# Nanobody variants against a Sel1 repeat family protein

Target, a Sel1 repeat family protein from Alphaproteobacteria: MSVAAAEMVGSADDLFRLGINFSVGRTGRADLVEAHKWFNLAAQRGSRSAILHREEIASELSAGEIARALRAAREWIATH

Starting nanobody, numbered sequentially along the chain: QVQLVESGGGLVQAEGSLRLSCLVSGDDFNVGSVGWYRQAPGKQREFVARISSRGRIKYADSVRGRFTISKDNSKKTLYLQMGSLQPEDTAVYYCRLLAYEEYWGQGTQVTVSS

Co-folded model of the target and the binder:
Amino acid sequence: MSVAAAEMVGSADDLFRLGINFSVGRTGRADLVEAHKWFNLAAQRGSRSAILHREEIASELSAGEIARALRAAREWIATH
Amino acid sequence: QVQLVESGGGLVQAEGSLRLSCLVSGDDFNVGSVGWYRQAPGKQREFVARISSRGRIKYADSVRGRFTISKDNSKKTLYLQMGSLQPEDTAVYYCRLLAYEEYWGQGTQVTVSS
């Protein structure tokens, strides 16, 4: 699932799979801040698995990184 | 279908040691985050230790230096070596696998007497 496809569809499962891809590095290097953003968006759409994975990722991120991920999620909602 | 079976709990005196094992059925063991949680009577379940899907190990502050988590991918078994046990470590210990979905074992009782 690409970022563009997730933006068009937006289902909780689509957003969750996008978070998984970033967490394992499917699009290159793993990007845990990006993964956290997508898990947060998926959780807001009702994905219970995303809540669990967001908590797992958060344990590996600094408070500053979490704040950046949350801001990116809010920005995504505002522009989509 | 994924099943998790804990073993190795029991009664031990303070300062003693125990080794817990968790046998996981299914292919998700090798790609998931695996860990240990515990729940004492009247308390919420709390994190003890985990090995993330990327291989990073984390411990709760209360067990750091006393507990060691490890796994054997060929045996699909997660371990928790518990040393310098104290009465406050008394709890039911649960094995957890987080893959796409979350799976829990039935728990094994650890009782530390003073």

All structures and binding outcomes here were computed predictions, and none was measured experimentally.

1. R54->G removed a CDR2 arginine that lay against target L32 and formed a salt bridge with target E60. Once this replacement was made, the binder was predicted to grip more tightly, and the variant became the parent. G54 only grazed target S23, but binder R56 gained contact with target L32 and a hydrogen bond to the S23 backbone, while binder R50 settled against target E56. Removing one arginine probably gave the others room.

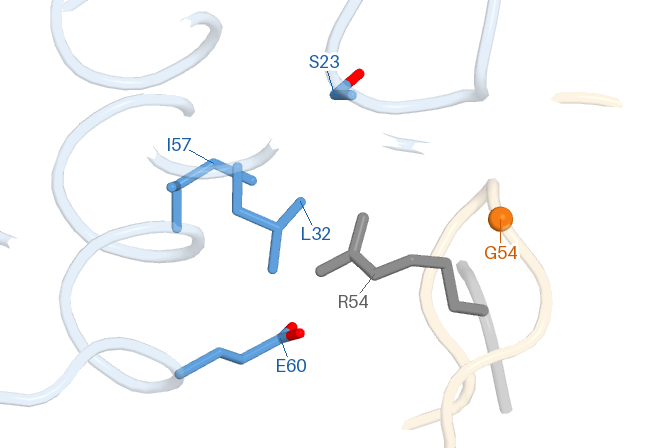
R54->G with target S23, L32, I57 and E60, showing the old side chain in gray, the new in orange and target residues in blue. In every panel, a dashed line is a polar contact in that particular model; some don't hold up in repeat predictions, and the text doesn't count them.

2. E101->D shortened a CDR3 acid that had no consistent target contact. With it installed, the variant proved an equivalent binder in the prediction, and the parent was kept. D101 formed a hydrogen bond to target S49, which apparently added little.

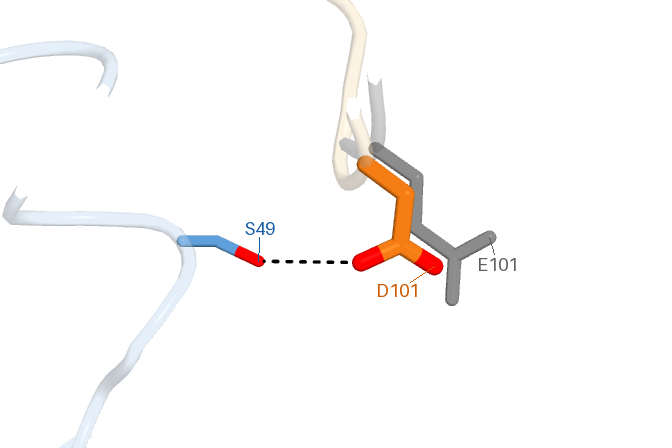
E101->D beside target S49.

3. E102->F put an aromatic ring in place of a CDR3 glutamate that rested against target L52. This variant was predicted to bind worse and was dropped. F102 touched target S49 and L52, binder R50 gained a hydrogen bond to the target E56 backbone, and binder Y100 reached target R17. These added contacts did not explain the loss.

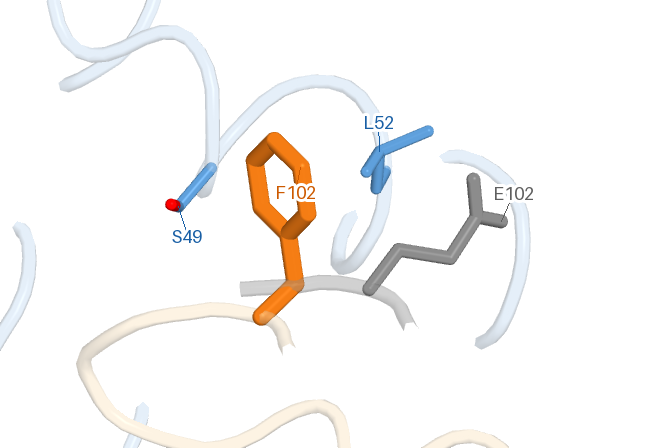
E102->F with target S49 and L52.

4. S33->A/S52->D replaced a CDR1 serine hydrogen-bonded to target E56 and a CDR2 serine that brushed target E60. Carrying both, the binder formed a far weaker predicted interaction than the parent, which stayed. No reliable binding position emerged. Losing the hydrogen bond or adding an acid near E60 could each have hurt, but their effects could not be separated.

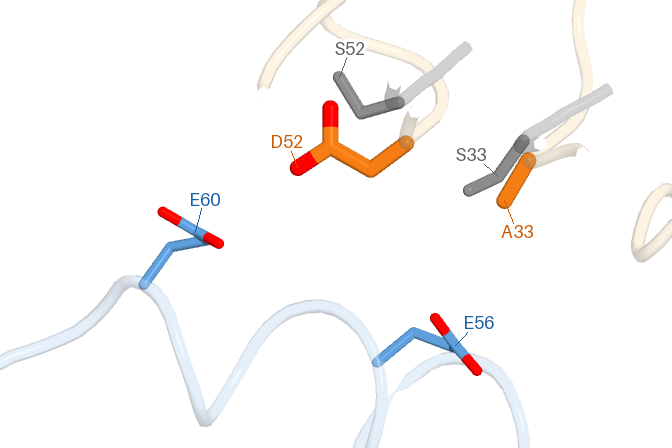
S33->A/S52->D with target E56 and E60.

5. S33->D was evaluated next, exchanging the hydroxyl that bonded to target E56 for a carboxylate. This binder was predicted to bind far more weakly than the parent and was set aside. D33 sat close to E56, so repulsion between the two negative charges was the likely cause.

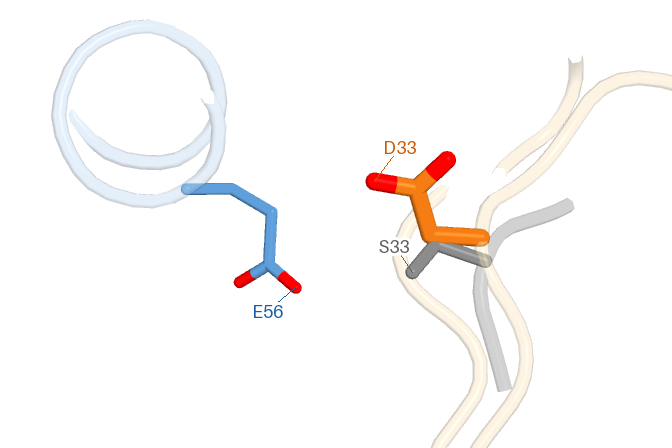
S33->D beside target E56.

6. R50->H replaced a CDR2 arginine that lay along target E56, formed salt bridges with target E56 and E60, and hydrogen-bonded to target S59. The predicted verdict was a loss, and the parent stood. H50 touched and hydrogen-bonded to E56 alone. Shorter and mostly uncharged, histidine probably could not engage both acids.

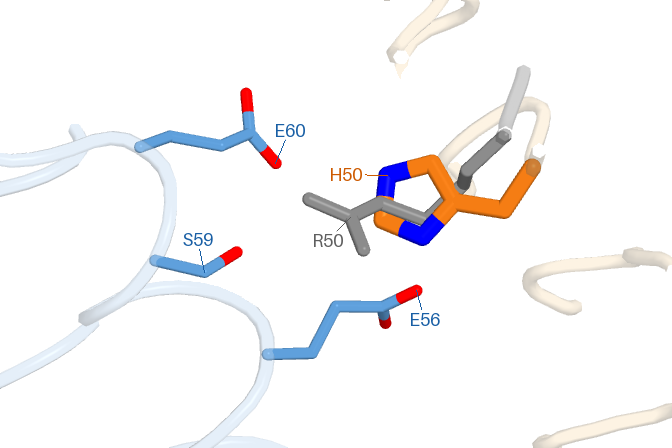
R50->H with target E56, S59 and E60.

7. S53->G/K58->V changed two CDR2 residues, a serine that skimmed target S23 and V24 and a lysine hydrogen-bonded to the target S59 backbone. Once both were made, the modelled grip was tighter, and this variant became the parent. G53 stayed in light contact with V24, V58 packed against target E60, and binder R50 gained a hydrogen bond to the target E56 backbone. A more flexible loop, the valine's packing or both may have helped, since neither replacement was tried alone.

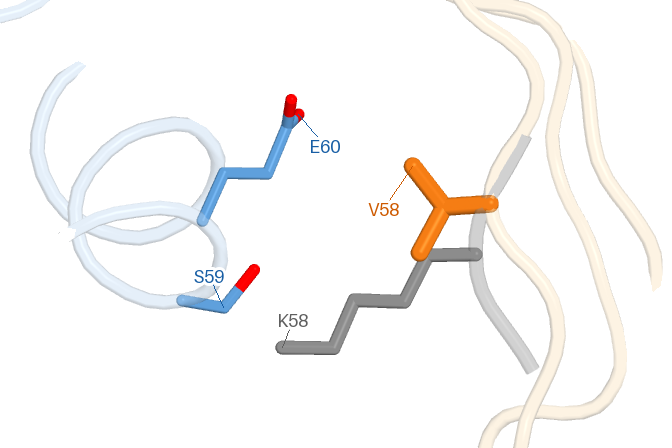
K58->V with target S59 and E60.

8. R56->H replaced the CDR2 arginine that bonded to the target S23 backbone, leaned on target L32 and paired with target E60. With histidine installed, the variant was predicted to be an inferior binder and was not kept. H56 merely rested against E60, while binder Y100 picked up target R17. The position seemed to need arginine's reach and positive charge.

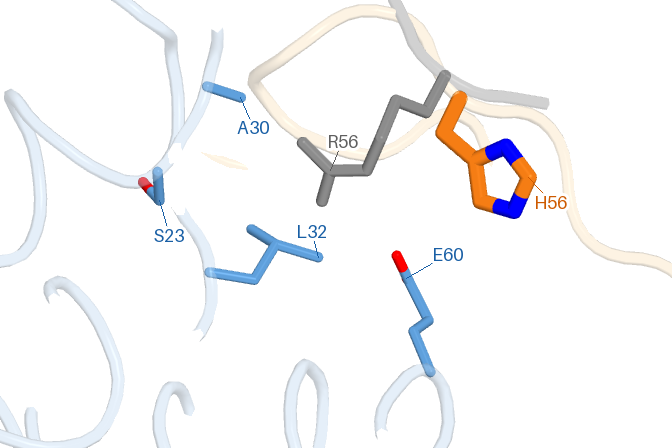
R56->H with target S23, A30, L32 and E60.

9. G54->I/L98->S enlarged a glycine that grazed target V24 and shrank a CDR3 leucine nestled against target L52, H53 and E56. This variant bound far worse in the prediction, leaving the parent in place. It could not be placed on the target with confidence. Crowding in CDR2 and lost hydrophobic packing in CDR3 were both plausible causes, and neither was isolated.

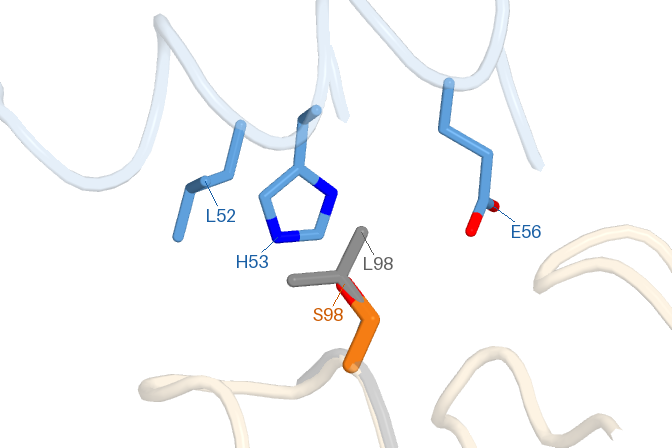
L98->S with target L52, H53 and E56, the variant laid onto the parent's pose.

10. G54->R restored the original arginine where glycine only brushed target V24. Carrying it, the binder formed a far weaker computed interaction than the parent, so glycine stayed. R54 regained target L32 and its salt bridge with target E60. Binder R50, however, lost its own E60 bridge and its bond to the target E56 backbone, while binder R56 packed against E60 and lost its bond to target S23. As in the first variant, R54 appeared to compete with its neighbours.

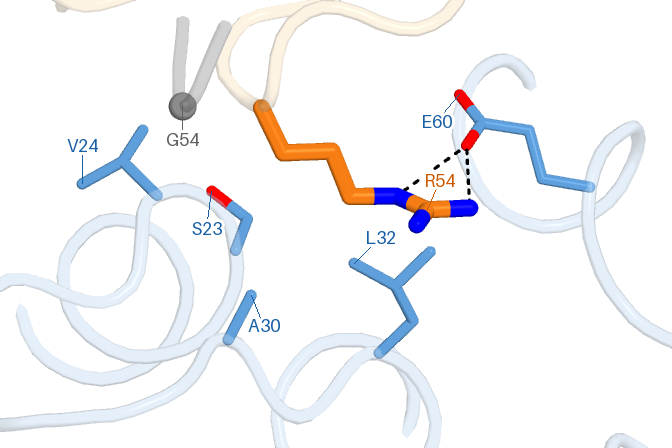
G54->R with target S23, V24, A30, L32 and E60.

11. S33->N/R50->S was evaluated, replacing both the serine bonded to target E56 and the arginine that engaged target E56, S59 and E60. This binder was expected to bind far more weakly than the parent and was discarded. It had no dependable modelled position. Disturbing two partners of E56 probably undermined the polar centre of the interface, though each replacement's share was unknown.

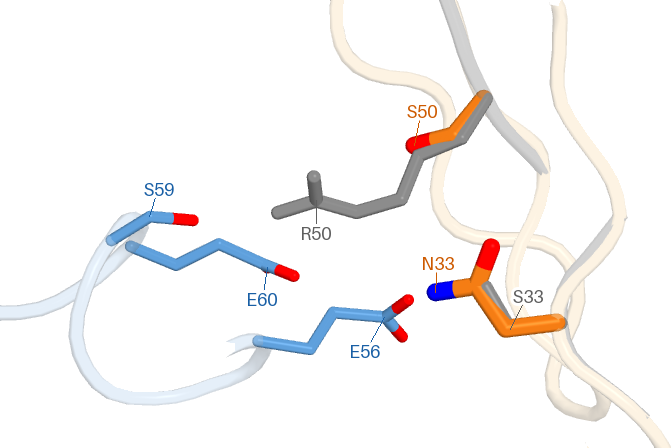
S33->N/R50->S with target E56, S59 and E60, the variant laid onto the parent's pose.

12. S33->H/G54->A enlarged the serine bonded to target E56 and the glycine beside target V24. The computed verdict was a large loss, and the parent remained. H33 pressed against E56 without the hydrogen bond, and A54 skimmed target S23, V24 and A30. Binder R50 lost its salt bridge with target E60, binder R56 traded target S23 and L32 for packing against E60, and binder Y100 reached target R17. Bulk at either position may have displaced the arginines.

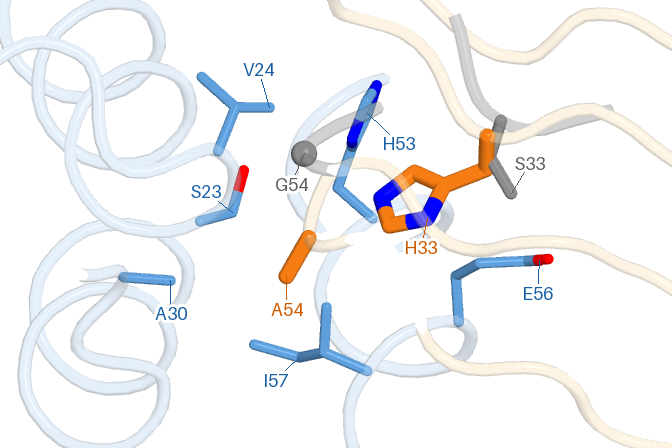
S33->H/G54->A with target S23, V24, A30, H53, E56 and I57.

13. S33->L exchanged the serine's hydroxyl, bonded to target E56, for a larger hydrophobic group. With leucine installed, the variant proved far inferior in predicted binding and was dropped. L33 packed against target H53 and E56, binder L98 lost contact with E56, and binder Y100 touched target R17. Leucine probably deprived the acid of a polar partner while intruding on L98.

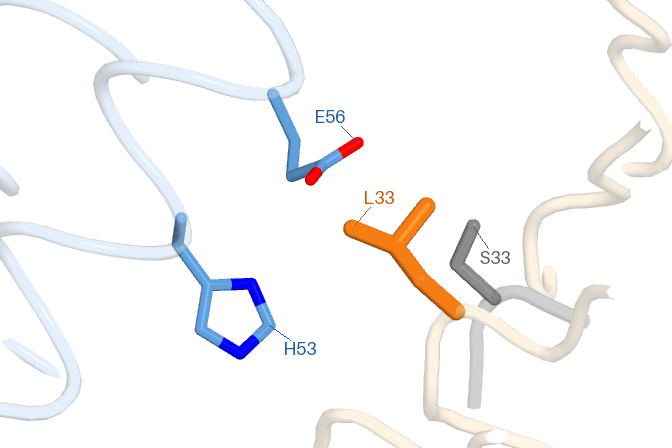
S33->L with target H53 and E56.

14. Y100->F removed the hydroxyl from a CDR3 tyrosine that lay against target F16 and bonded through its backbone to target S49. This variant was predicted to bind about the same, so the parent was retained. F100 preserved both contacts and also packed against S49, suggesting that the hydroxyl was dispensable.

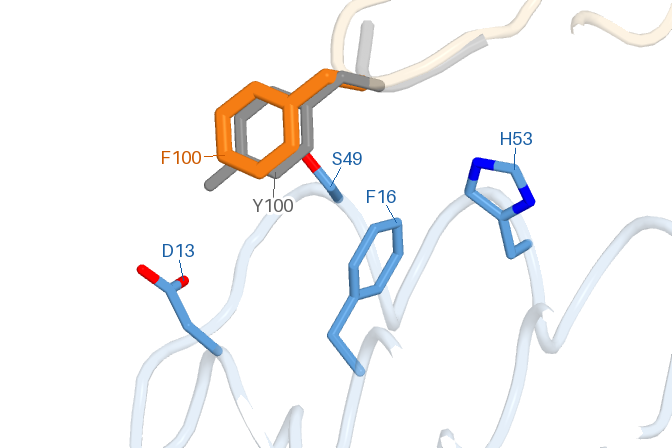
Y100->F with target D13, F16, S49 and H53.

15. R96->Y replaced the CDR3 arginine that formed a salt bridge with target E56. Carrying tyrosine, the binder made a far weaker modelled interaction than the parent and was not taken forward. Y96 still hydrogen-bonded to E56, so a neutral donor seemed a poor substitute for a positive charge.

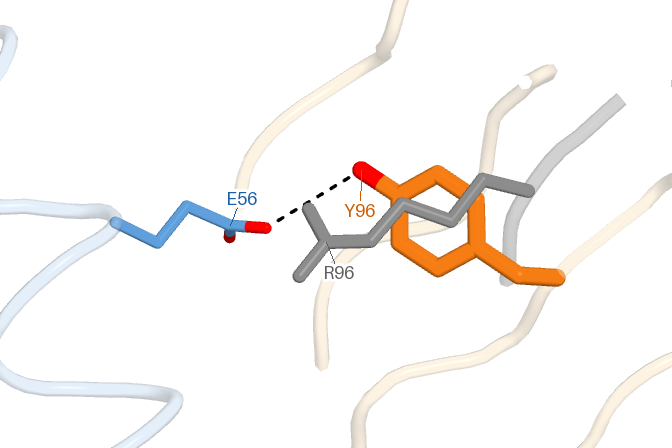
R96->Y beside target E56.

16. S52->R lengthened a CDR2 serine that, in this parent, hydrogen-bonded to target E60. On evaluation, this binder was predicted to bind more strongly, and it became the parent. R52 formed salt bridges with both target E56 and E60 and lay against target S23. Binder V31 gained contact with target I20, while binder R56 gave up its bond to the S23 backbone. The added charge pairing probably outweighed that lost bond.

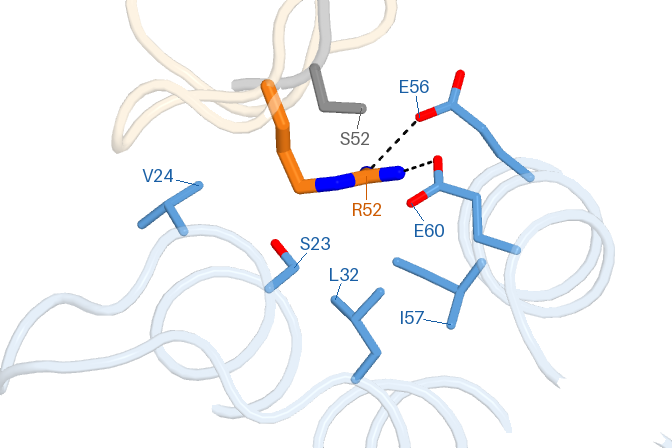
S52->R with target S23, V24, L32, E56, I57 and E60.

The best design overall carried S52->R/S53->G/R54->G/K58->V. It was predicted to bind far better than the starting nanobody, with a confidently modelled interface.

Final sequence: QVQLVESGGGLVQAEGSLRLSCLVSGDDFNVGSVGWYRQAPGKQREFVARIRGGGRIVYADSVRGRFTISKDNSKKTLYLQMGSLQPEDTAVYYCRLLAYEEYWGQGTQVTVSS

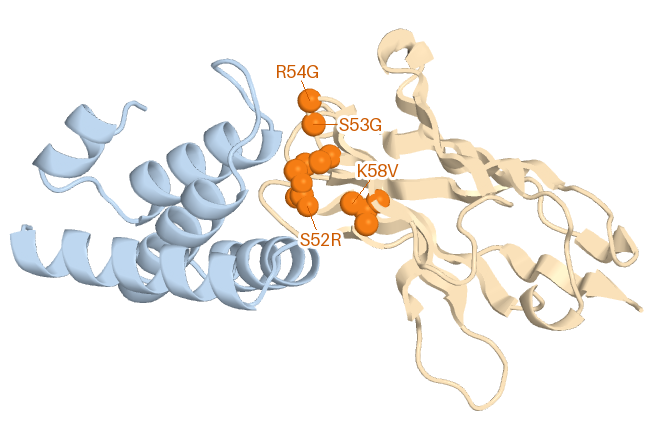
The whole final complex, with the target in pale blue, the binder in pale orange and side chains that differ from the start as orange spheres.

The predictions favored positive charge around the target's helical acids, E56 and E60. Binder R50 and R52 paired with both, R96 with E56, and R56 with E60. Placement mattered, because position 54 did better as glycine even though arginine there made its own salt bridge. Position 33 appeared to need a small, neutral hydrogen-bond donor for target E56, and every variant lacking that serine fared far worse.

Around this centre, binder L98 covered target L52, H53 and E56, the binder A99 backbone bonded to target H53, and binder V31 met target I20, although none was tested alone. Either tyrosine or phenylalanine at binder position 100 suited target F16, and binder G53 and V58 were favored as a pair. The predictions argued against acid or bulk at binder position 33, arginine at 54, phenylalanine at 102, and trading the arginines at 50, 56 or 96 for largely neutral side chains.